The surface this nanobody covers, on a DUF3846 domain-containing protein from Dietzia, takes in several strands, part of a helix and the loops beside them. It is rich in aspartate and glutamate, with a few hydrophobic side chains among them.

Target sequence: MGTTGLLVGADGTLAAVTVAQANGSHLASMYSHIGCRTVDVISVSTNAGTLDVWVDDEGAFTAAQNVIMSAVLTALTGHSALTFGNALILTSNDEGETLSLTAEQRHLITEVHKVAQAIPGVQDEIEAATLDAILAGRY

Starting nanobody: EVQLVESGGGVVQPGGSLRLSCVASRITSRLLVMAWYRQTPGNQRDWLATIHRQGGTKYADSVKGRFTVSRDNAKNTVYLQMNSLRPEDTALYYCRDTLGDYWGQGTLVTVSS

The predicted pose of the binder on its target:
């Protein structure tokens, strides 16, 4: 039985994913879904509860900007946010333990993701960020 | 791998204060989510407080307003400031790296007259 979340790809995709535990930790599975060796987390409070956005800790140096995830975070927080690489969204309890997204949380993320995709010029920004990553040898 | 060492426990009178420290070593992680728990004999560990690397905090109702968790990321240290201590706060106090599920050995706090 795995912990279920949403993966927001730097290519603009949104996919349901299962994050496994090994030895009481989700880390190995997070590394696999994100494609990294170390993670960082951006936690945001929403009306649907806490969302934890897991990203590559070194992503600003190694990966393309995630334009969609950045737009989603800006919409949710009201502040400019930049993210890089694939972003894995889960939730947590007050103790800080990683939990599956609720149906309400999945709905919120899906809706804000759809809105972000509709922003004029967003596809061009995704393509530009991907090209920059390729030219830097990060792809 | 993370090794956690708690310190700062001791004997204090009711109404007193103590500051616990949790120092992390052998660090292969950024200590993104750290927490404090306590345990009395015959009971499960009780969650007290959580702190995220960015500074966000959560507290159990039983300690809210009396305990404050903080961190010094440059020192890889998390603190628990305990004020207005009561005899029922007597316990073994543990810190935890929640993401990696690593625990310290604990530090004993005794609140007695």
């Amino acid at each position: 039985m795995g912990t279920t979340g949403l993966l927001v790809g730097a290519d603009g995709t949104l996919a349901a994913v299962t994050v496994a535990q090994a030895n009481g930790s989700h880390l190995a599975s997070m590394y696999s879904h994100i494609g990294c060796r170390t993670v960082d987390v951006i936690s945001v409070s929403t009306n649907a509860g806490t969302l934890d956005v897991w990203v590559d800790d070194e992503g600003a140096f190694t990966a393309a900007q995630n334009v969609i995830m950045s737009a989603v975070l800006t919409a949710l927080t009201g502040h400019s946010a930049l993210t890089f690489g694939n972003a894995l969204i889960l939730t947590s309890n007050d103790e800080g333990e990683t939990l599956s997204l609720t149906a309400e949380q999945r709905h919120l993320i899906t809706e804000v993701h759809k809105v972000a995709q509709a922003i004029p010029g967003v596809q061009d920004e995704i393509e530009a960020a991907t090209l920059d990553a390729i030219l830097a040898g990060r792809y | 791998e993370v090794q956690l060492v708690e310190s700062g426990g001791g004997v204090v009178q009711p109404g007193g204060s103590l500051r616990l420290s949790c120092v992390a070593s052998r660090i292969t992680s950024r200590l993104l989510v750290m927490a404090w728990y306590r345990q009395t004999p015959g009971n499960q560990r009780d969650w007290l407080a959580t702190i995220h690397r960015q500074g966000g905090t959560k507290y159990a109702d039983s300690v809210k307003g009396r305990f404050t968790v903080s961190r010094d990321n440059a020192k890889n240290t998390v603190y628990l400031q305990m004020n207005s201590l009561r005899p029922e706060d007597t316990a073994l106090y543990y810190c935890r790296d929640t993401l990696g599920d690593y625990w310290g050995q604990g530090t004993l706090v005794t609140v007695s007259s």

Residues are numbered sequentially along each chain, not by an antibody scheme. Every structure and binding outcome here is a computational prediction, and none has been measured. Each mutant is made from the best design so far and compared with it.

## Mutant 1: T50N and T98S

The binder's Thr50, in CDR2, hydrogen-bonds to the backbone of target Asp94 and Glu95, while its Thr98, in CDR3, rests against target Gly96 and Glu97. How is binding expected to change with T50N and T98S?

Result: Likely much impaired relative to the start, which stays in place. No reliable bound structure emerges. Both threonines touch the same target loop, so either replacement could be disturbing the fit there.

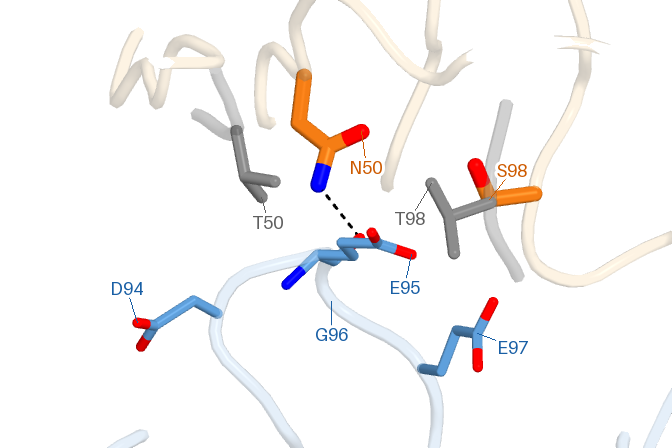
T50N and T98S beside target Asp94 to Glu97, with old side chains in gray, new ones in orange and target residues in blue. The close-ups each come from a single predicted structure, whose polar contacts are dashed; the text follows the consensus of the predictions, so the two can differ.

## Mutant 2: H52K

His52, in the binder's CDR2, only grazes target Ser43. Does H52K give better predicted affinity?

Result: Yes, better predicted affinity, and H52K is carried forward. Lys52 hydrogen-bonds to target Ser43 and Ser92 and forms a salt bridge with target Asp52. Its length and positive charge probably let it reach partners that histidine cannot. Elsewhere, binder Arg53 gains a salt bridge with target Asp40, which binder Leu32 stops touching.

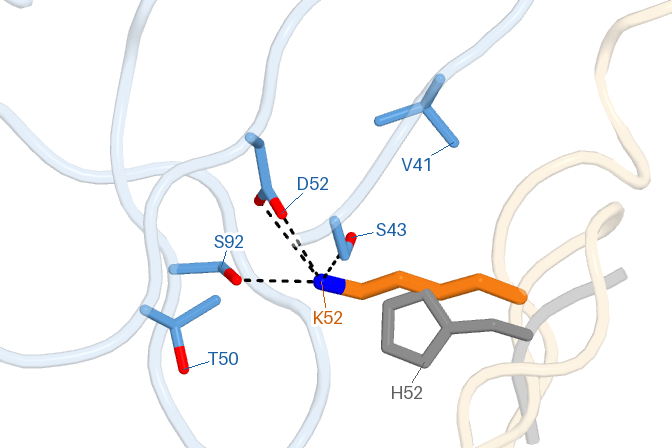
H52K with target Ser43, Asp52 and Ser92.

## Mutant 3: A35Y and R96V

Binder Ala35, in CDR1, lightly touches target Glu95, and binder Arg96, in CDR3, forms a salt bridge with target Glu97. Do A35Y and R96V leave the target bound more firmly in the prediction?

Result: No, it is predicted to bind far less firmly, so both are dropped. The complex has no dependable arrangement. Crowding by tyrosine and the loss of a charge pair are both plausible causes.

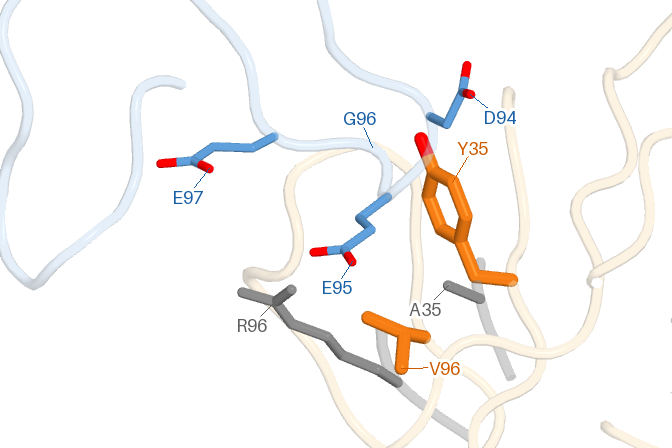
A35Y and R96V beside target Asp94 to Glu97.

## Mutant 4: S29G and T50K

Binder Ser29, in CDR1, has no lasting target contact, whereas binder Thr50 holds the backbone of target Asp94 and Glu95. What is the call on S29G with T50K: keep, cut or indifferent?

Result: Cut; computed binding worsens sharply, and the binder cannot be placed with confidence. Lysine may be too long for threonine's spot despite the nearby acids, though glycine could also be loosening CDR1.

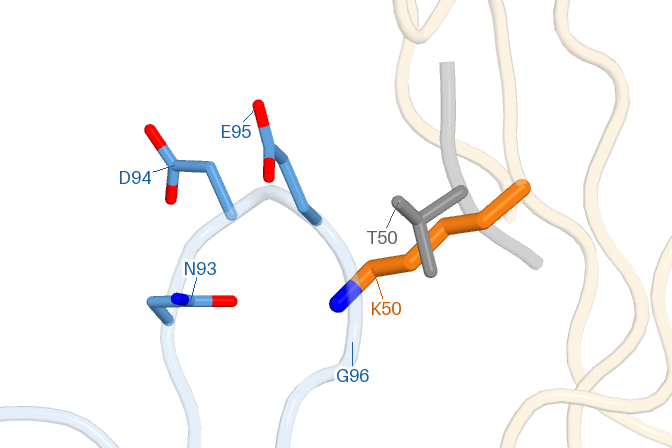
T50K beside target Asn93 to Gly96.

## Mutant 5: K52L and T98A

Binder Lys52 engages target Ser43, Ser92 and Asp52, and binder Thr98 lies against target Gly96 and Glu97. What should we expect from K52L with T98A?

Result: Binding is likely far weaker than in the best design so far, and neither replacement stays. There is no trustworthy structure to inspect. Leucine cannot make lysine's polar bonds and alanine offers less surface than threonine, but this pair cannot separate the two effects.

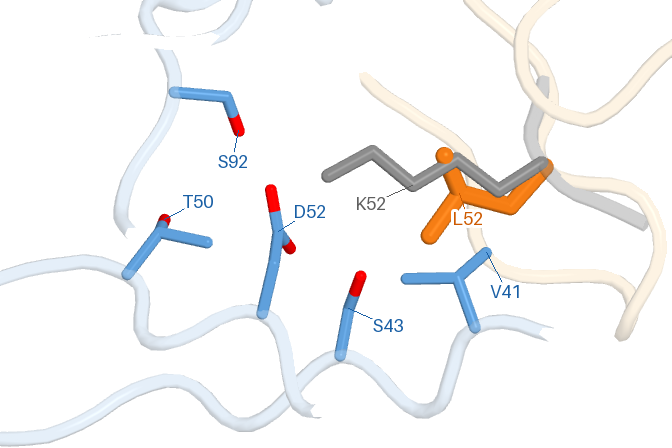
K52L, overlaid on the earlier design's pose, with target Ser43, Asp52 and Ser92.

## Mutant 6: K52L

Here only binder Lys52 changes, the partner of target Ser43, Ser92 and Asp52. Does K52L alone improve modelled affinity?

Result: No, modelled affinity is much poorer, so lysine stays. Again no convincing complex forms. This replacement is enough by itself to do the damage, probably because a hydrophobic side chain has little to offer hydroxyls and a carboxylate.

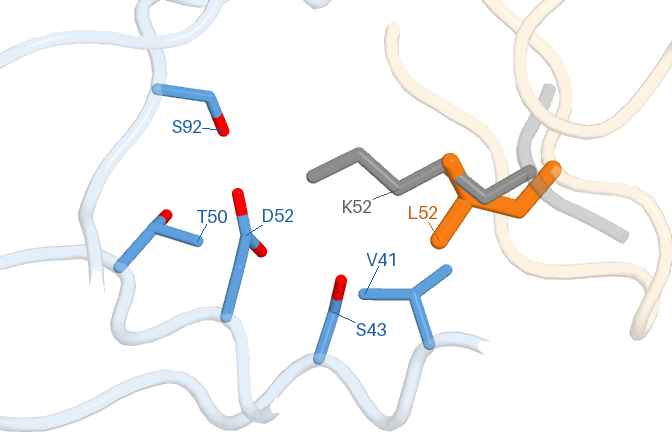
K52L among target Val41, Ser43, Asp52 and Ser92.

## Mutant 7: Q54S and T98A

In the best design so far, CDR2's Gln54 hydrogen-bonds to target Asp40, and binder Thr98 touches target Gly96 and Glu97. Is the target expected to be held more firmly after Q54S and T98A?

Result: No, less firmly by prediction, and the pair is set aside. Ser54 bonds to the backbone of target Val41 instead, and Ala98 reaches only Gly96. Binder Thr50 loses its hydrogen bond to the backbone of target Glu95, although binder Arg96 gains a salt bridge with that residue. The smaller side chains may give a looser fit.

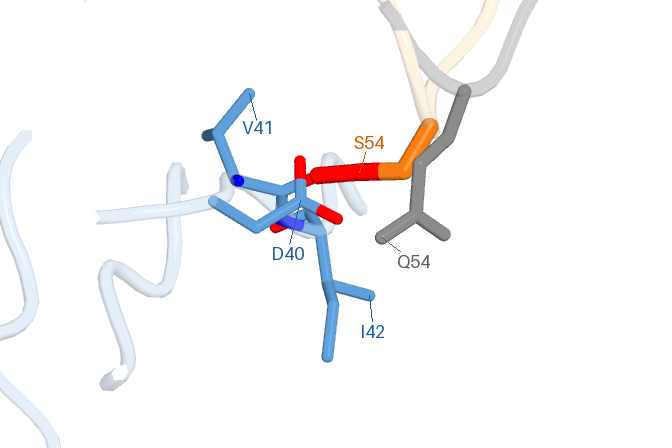
Q54S with target Asp40, Val41 and Ile42.

## Mutant 8: L32E and Q54Y

Leu32, in the binder's CDR1, sits against target Val39, and binder Gln54 bonds to target Asp40. Are L32E and Q54Y a keep, a cut or a matter of indifference?

Result: Cut; predicted binding worsens. Glu32 touches target Asp40, Val41 and Trp54, but brings negative charge close to target Asp40 and Asp57. Tyr54 merely brushes Asp40. Binder Lys52 also loses its bond to target Ser92, and binder Arg53 its salt bridge with Asp40. Charge repulsion is a likely contributor, though tyrosine may share the blame.

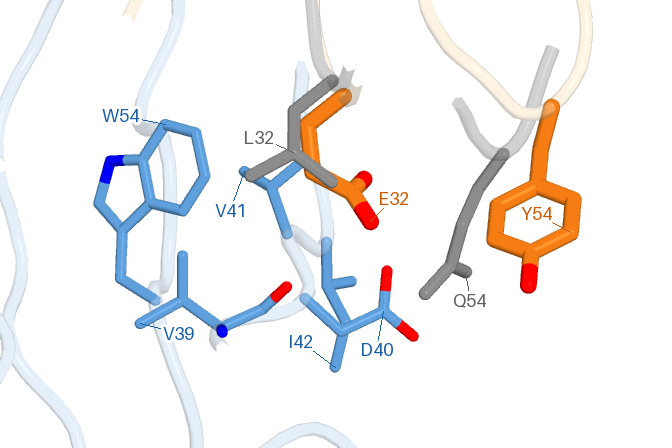
L32E and Q54Y with target Val39 to Ile42 and Trp54.

## Mutant 9: R96Y and L99D

Binder Arg96 pairs with target Glu97. Further along CDR3, Leu99 nestles against target Leu27 and Trp54 while its backbone hydrogen-bonds to target Ser25. What is the expected outcome of R96Y with L99D?

Result: Binding is likely severely impaired, and both are discarded. Tyr96 finds no stable partner, and Asp99 keeps only the backbone bond. Binder Tyr37 and Thr98 also lose their packing against target Glu95 and Glu97, respectively. Giving up a salt bridge and a hydrophobic contact together probably explains the drop.

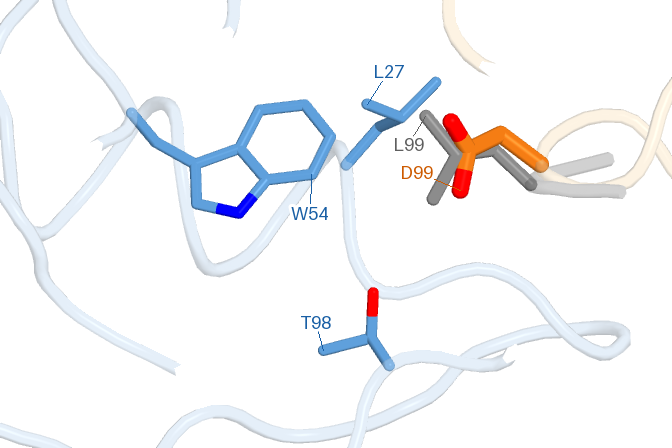
L99D with target Leu27 and Trp54.

## Mutant 10: R53Y and R96N

Binder Arg53 forms salt bridges with target Asp40 and Asp57, as binder Arg96 does with target Glu97. Do R53Y and R96N raise computed affinity?

Result: No, computed affinity is far poorer, so both arginines stay. The binder's placement is too uncertain to read contacts from, but removing positive charge plausibly weakens its attraction to this acidic surface.

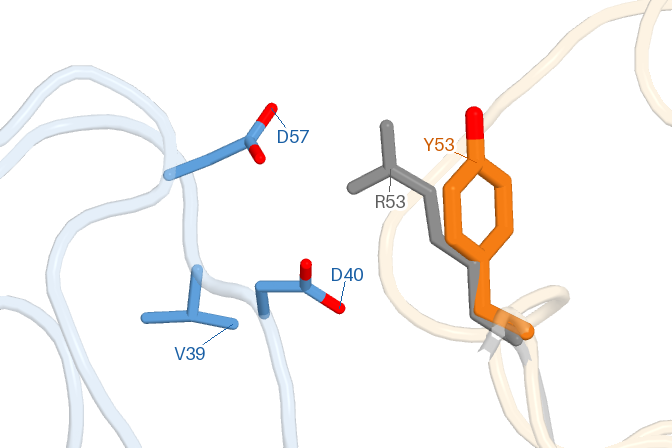
R53Y, overlaid on the earlier design's pose, with target Val39, Asp40 and Asp57.

## Mutant 11: R30K and G100Y

CDR1's Arg30 pairs with target Asp57 in the starting design but has no consistent contact in the best design so far. Gly100, in CDR3, has none either. Are R30K and G100Y predicted to hold the target more firmly?

Result: Yes, more firmly in the prediction, and both are carried forward. Lys30 lies against target Asp57 and forms a salt bridge with it, while Tyr100 leans on target Leu27. Binder Gln54 adds packing against target Ile42, and binder Arg96 adds a salt bridge with target Glu95. The gain could come from charge pairing, hydrophobic contact or both.

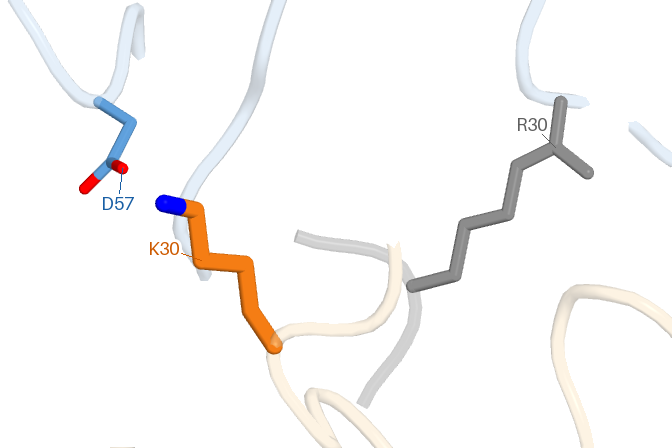
R30K beside target Asp57, with the earlier binder overlaid on the mutant's pose.

## Mutant 12: K52L and T98N

Binder Lys52 still links target Ser43, Ser92 and Asp52, and binder Thr98 still meets target Gly96 and Glu97. Keep, cut or indifferent for K52L with T98N?

Result: Cut; modelled binding worsens greatly. Leu52 hardly reaches Ser43, while Asn98 touches Gly96 and bonds to the backbone of target Glu95. Binder Gln54 trades target Asp40 and Ile42 for the backbone of Val41, and binder Arg96 loses Glu95. New CDR3 contacts with target Met30 and Gly24 do not compensate. Given mutant 6, losing the lysine is the likeliest cause.

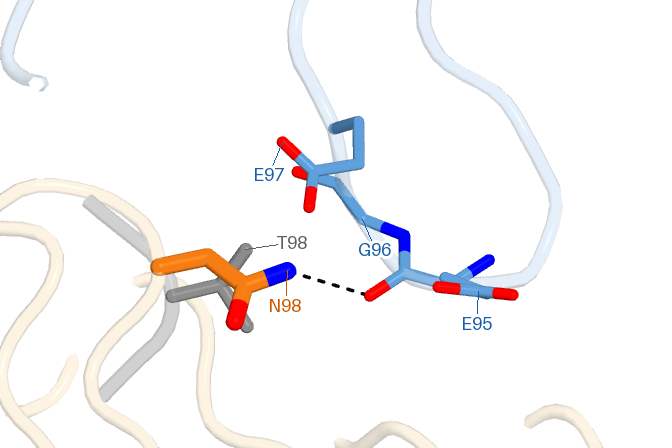
T98N beside target Glu95, Gly96 and Glu97.

## Mutant 13: G56S and R96G

Gly56, in CDR2, just skims target Ser43, and binder Arg96 now bridges to target Glu95 and Glu97. How are G56S and R96G expected to affect binding?

Result: It is likely much impaired, and neither is kept. Ser56 skims Ser43 as glycine does, but Gly96 of the binder makes no lasting contact. Binder Tyr37 and Thr98 also lose their packing on the target's Glu95 to Glu97 loop. Together with mutant 9, this suggests that the arginine helps seat nearby residues as well as supplying charge.

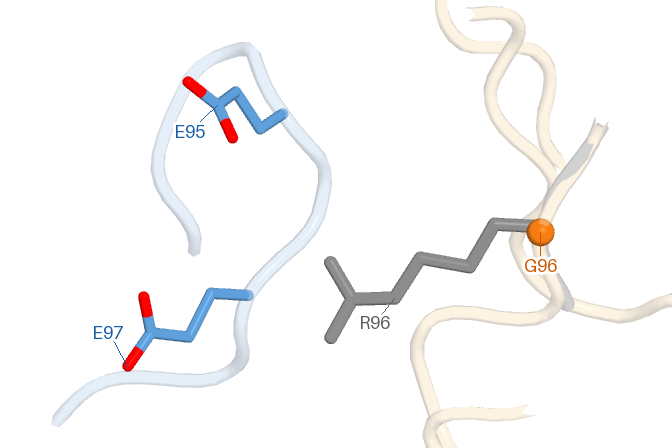
R96G with target Glu95 and Glu97.

## Mutant 14: T98V

Binder Thr98 rests on target Gly96 and Glu97, and valine swaps its hydroxyl for a methyl group. Does T98V give better predicted affinity?

Result: No, predicted affinity is about equal, and the best design so far is unchanged. Val98 touches the same residues, which suggests that the branched shape matters more here than the hydroxyl.

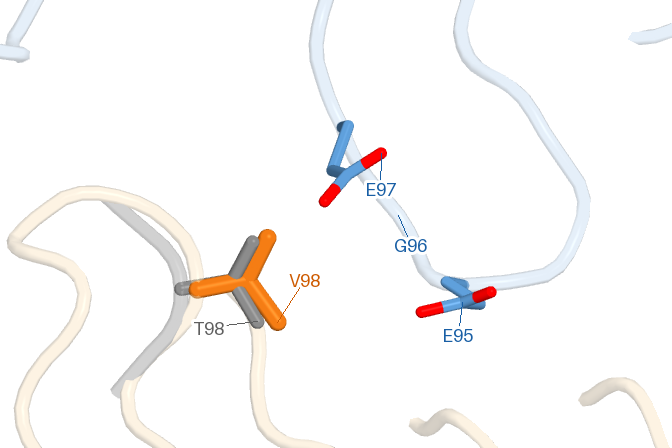
T98V beside target Glu95, Gly96 and Glu97.

## Mutant 15: Q54S and L99V

Binder Gln54 contacts target Asp40 and Ile42, while binder Leu99 contacts target Ser25, Leu27 and Trp54. Do Q54S and L99V leave the modelled target bound more firmly?

Result: No, about as firmly by prediction, so they are not adopted. Val99 preserves leucine's contacts, but Ser54 has no steady partner. Binder Arg53 and Arg96 lose their bridges to target Asp40 and Glu95, respectively, and binder Thr98 exchanges packing on target Glu97 for a bond to the backbone of target Gly96. The contacts do not explain why these losses cost so little.

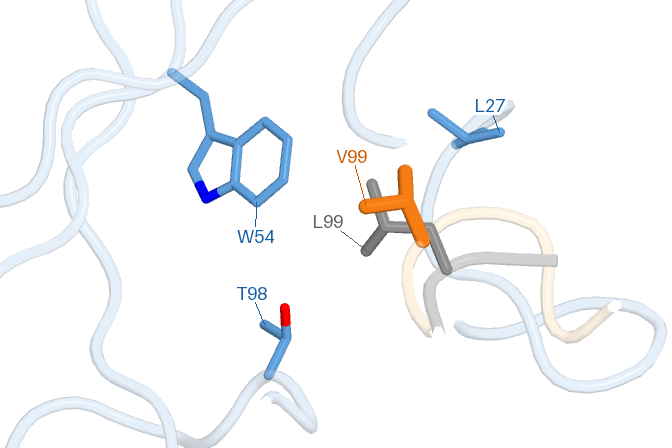
L99V with target Leu27 and Trp54.

## Mutant 16: T98V and L99P

Binder Thr98 sits on target Gly96 and Glu97. Its neighbor Leu99 covers target Leu27 and Trp54, with a backbone bond to target Ser25. What is the call on T98V with L99P: keep, cut or indifferent?

Result: Keep; predicted binding improves. Both new residues retain the old contacts, while binder Leu32 gains contact with target Val41 and binder Asp101 with target Gly24. Since T98V alone changes little, the gain appears to need the proline, by itself or together with valine. Its ring may stiffen CDR3 in a shape that suits the target.

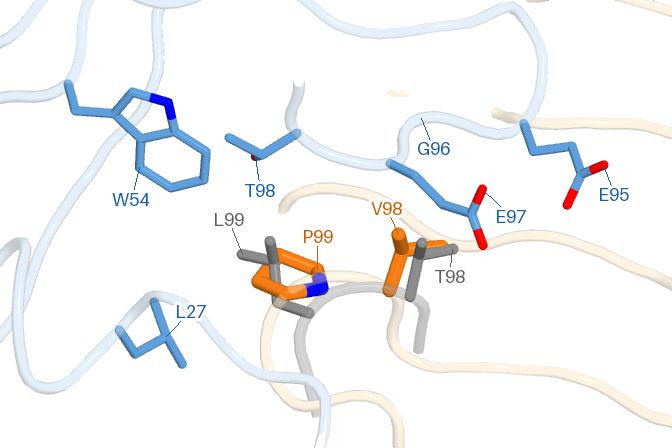
T98V and L99P with target Leu27, Trp54, Gly96 and Glu97.

## The final design

Mutant 16 is the best overall. It carries R30K, H52K, T98V, L99P and G100Y, has a confidently modelled interface, and is predicted to bind far better than the start.

Final sequence: EVQLVESGGGVVQPGGSLRLSCVASRITSKLLVMAWYRQTPGNQRDWLATIKRQGGTKYADSVKGRFTVSRDNAKNTVYLQMNSLRPEDTALYYCRDVPYDYWGQGTLVTVSS

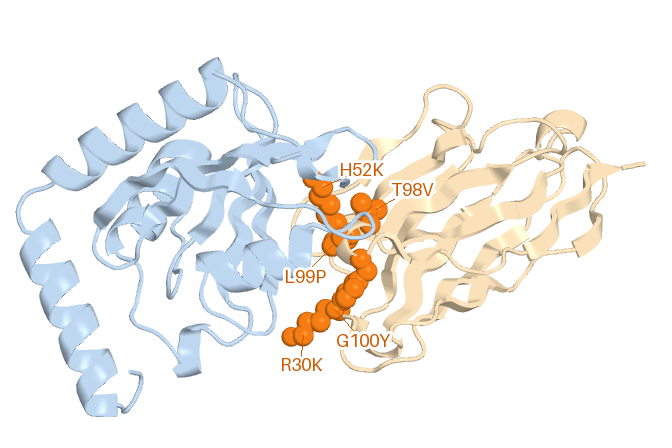
The whole final complex, with the target in pale blue, the binder in pale orange and the side chains that differ from the start as orange spheres.

## What this target wants

The predictions favor positive side chains placed within reach of the target's acids. The clearest case is binder Lys52, which meets target Asp52, Ser43 and Ser92. Binder Arg96 pairs with target Glu95 and Glu97, and every mutant lacking it fares far worse, though each also carries another replacement. Binder Lys30, Arg53 and Lys58 extend the pattern to target Asp57, Asp40 and Asp94, respectively.

They also favor a close fit around the target's Asp94 to Glu97 loop, supplied by the binder's framework aromatics Tyr37 and Trp47, its Val33 and hydrogen-bonding Thr50, and a branched threonine or valine at position 98. Target Leu27 and Trp54 suit a nonpolar residue at binder position 99, with proline in the best design and Tyr100 alongside.

The changes to avoid, by these predictions, are removing the charge at binder position 52 or 96 and, on the evidence of paired replacements, enlarging Thr50 or putting an acid at position 32 or 99.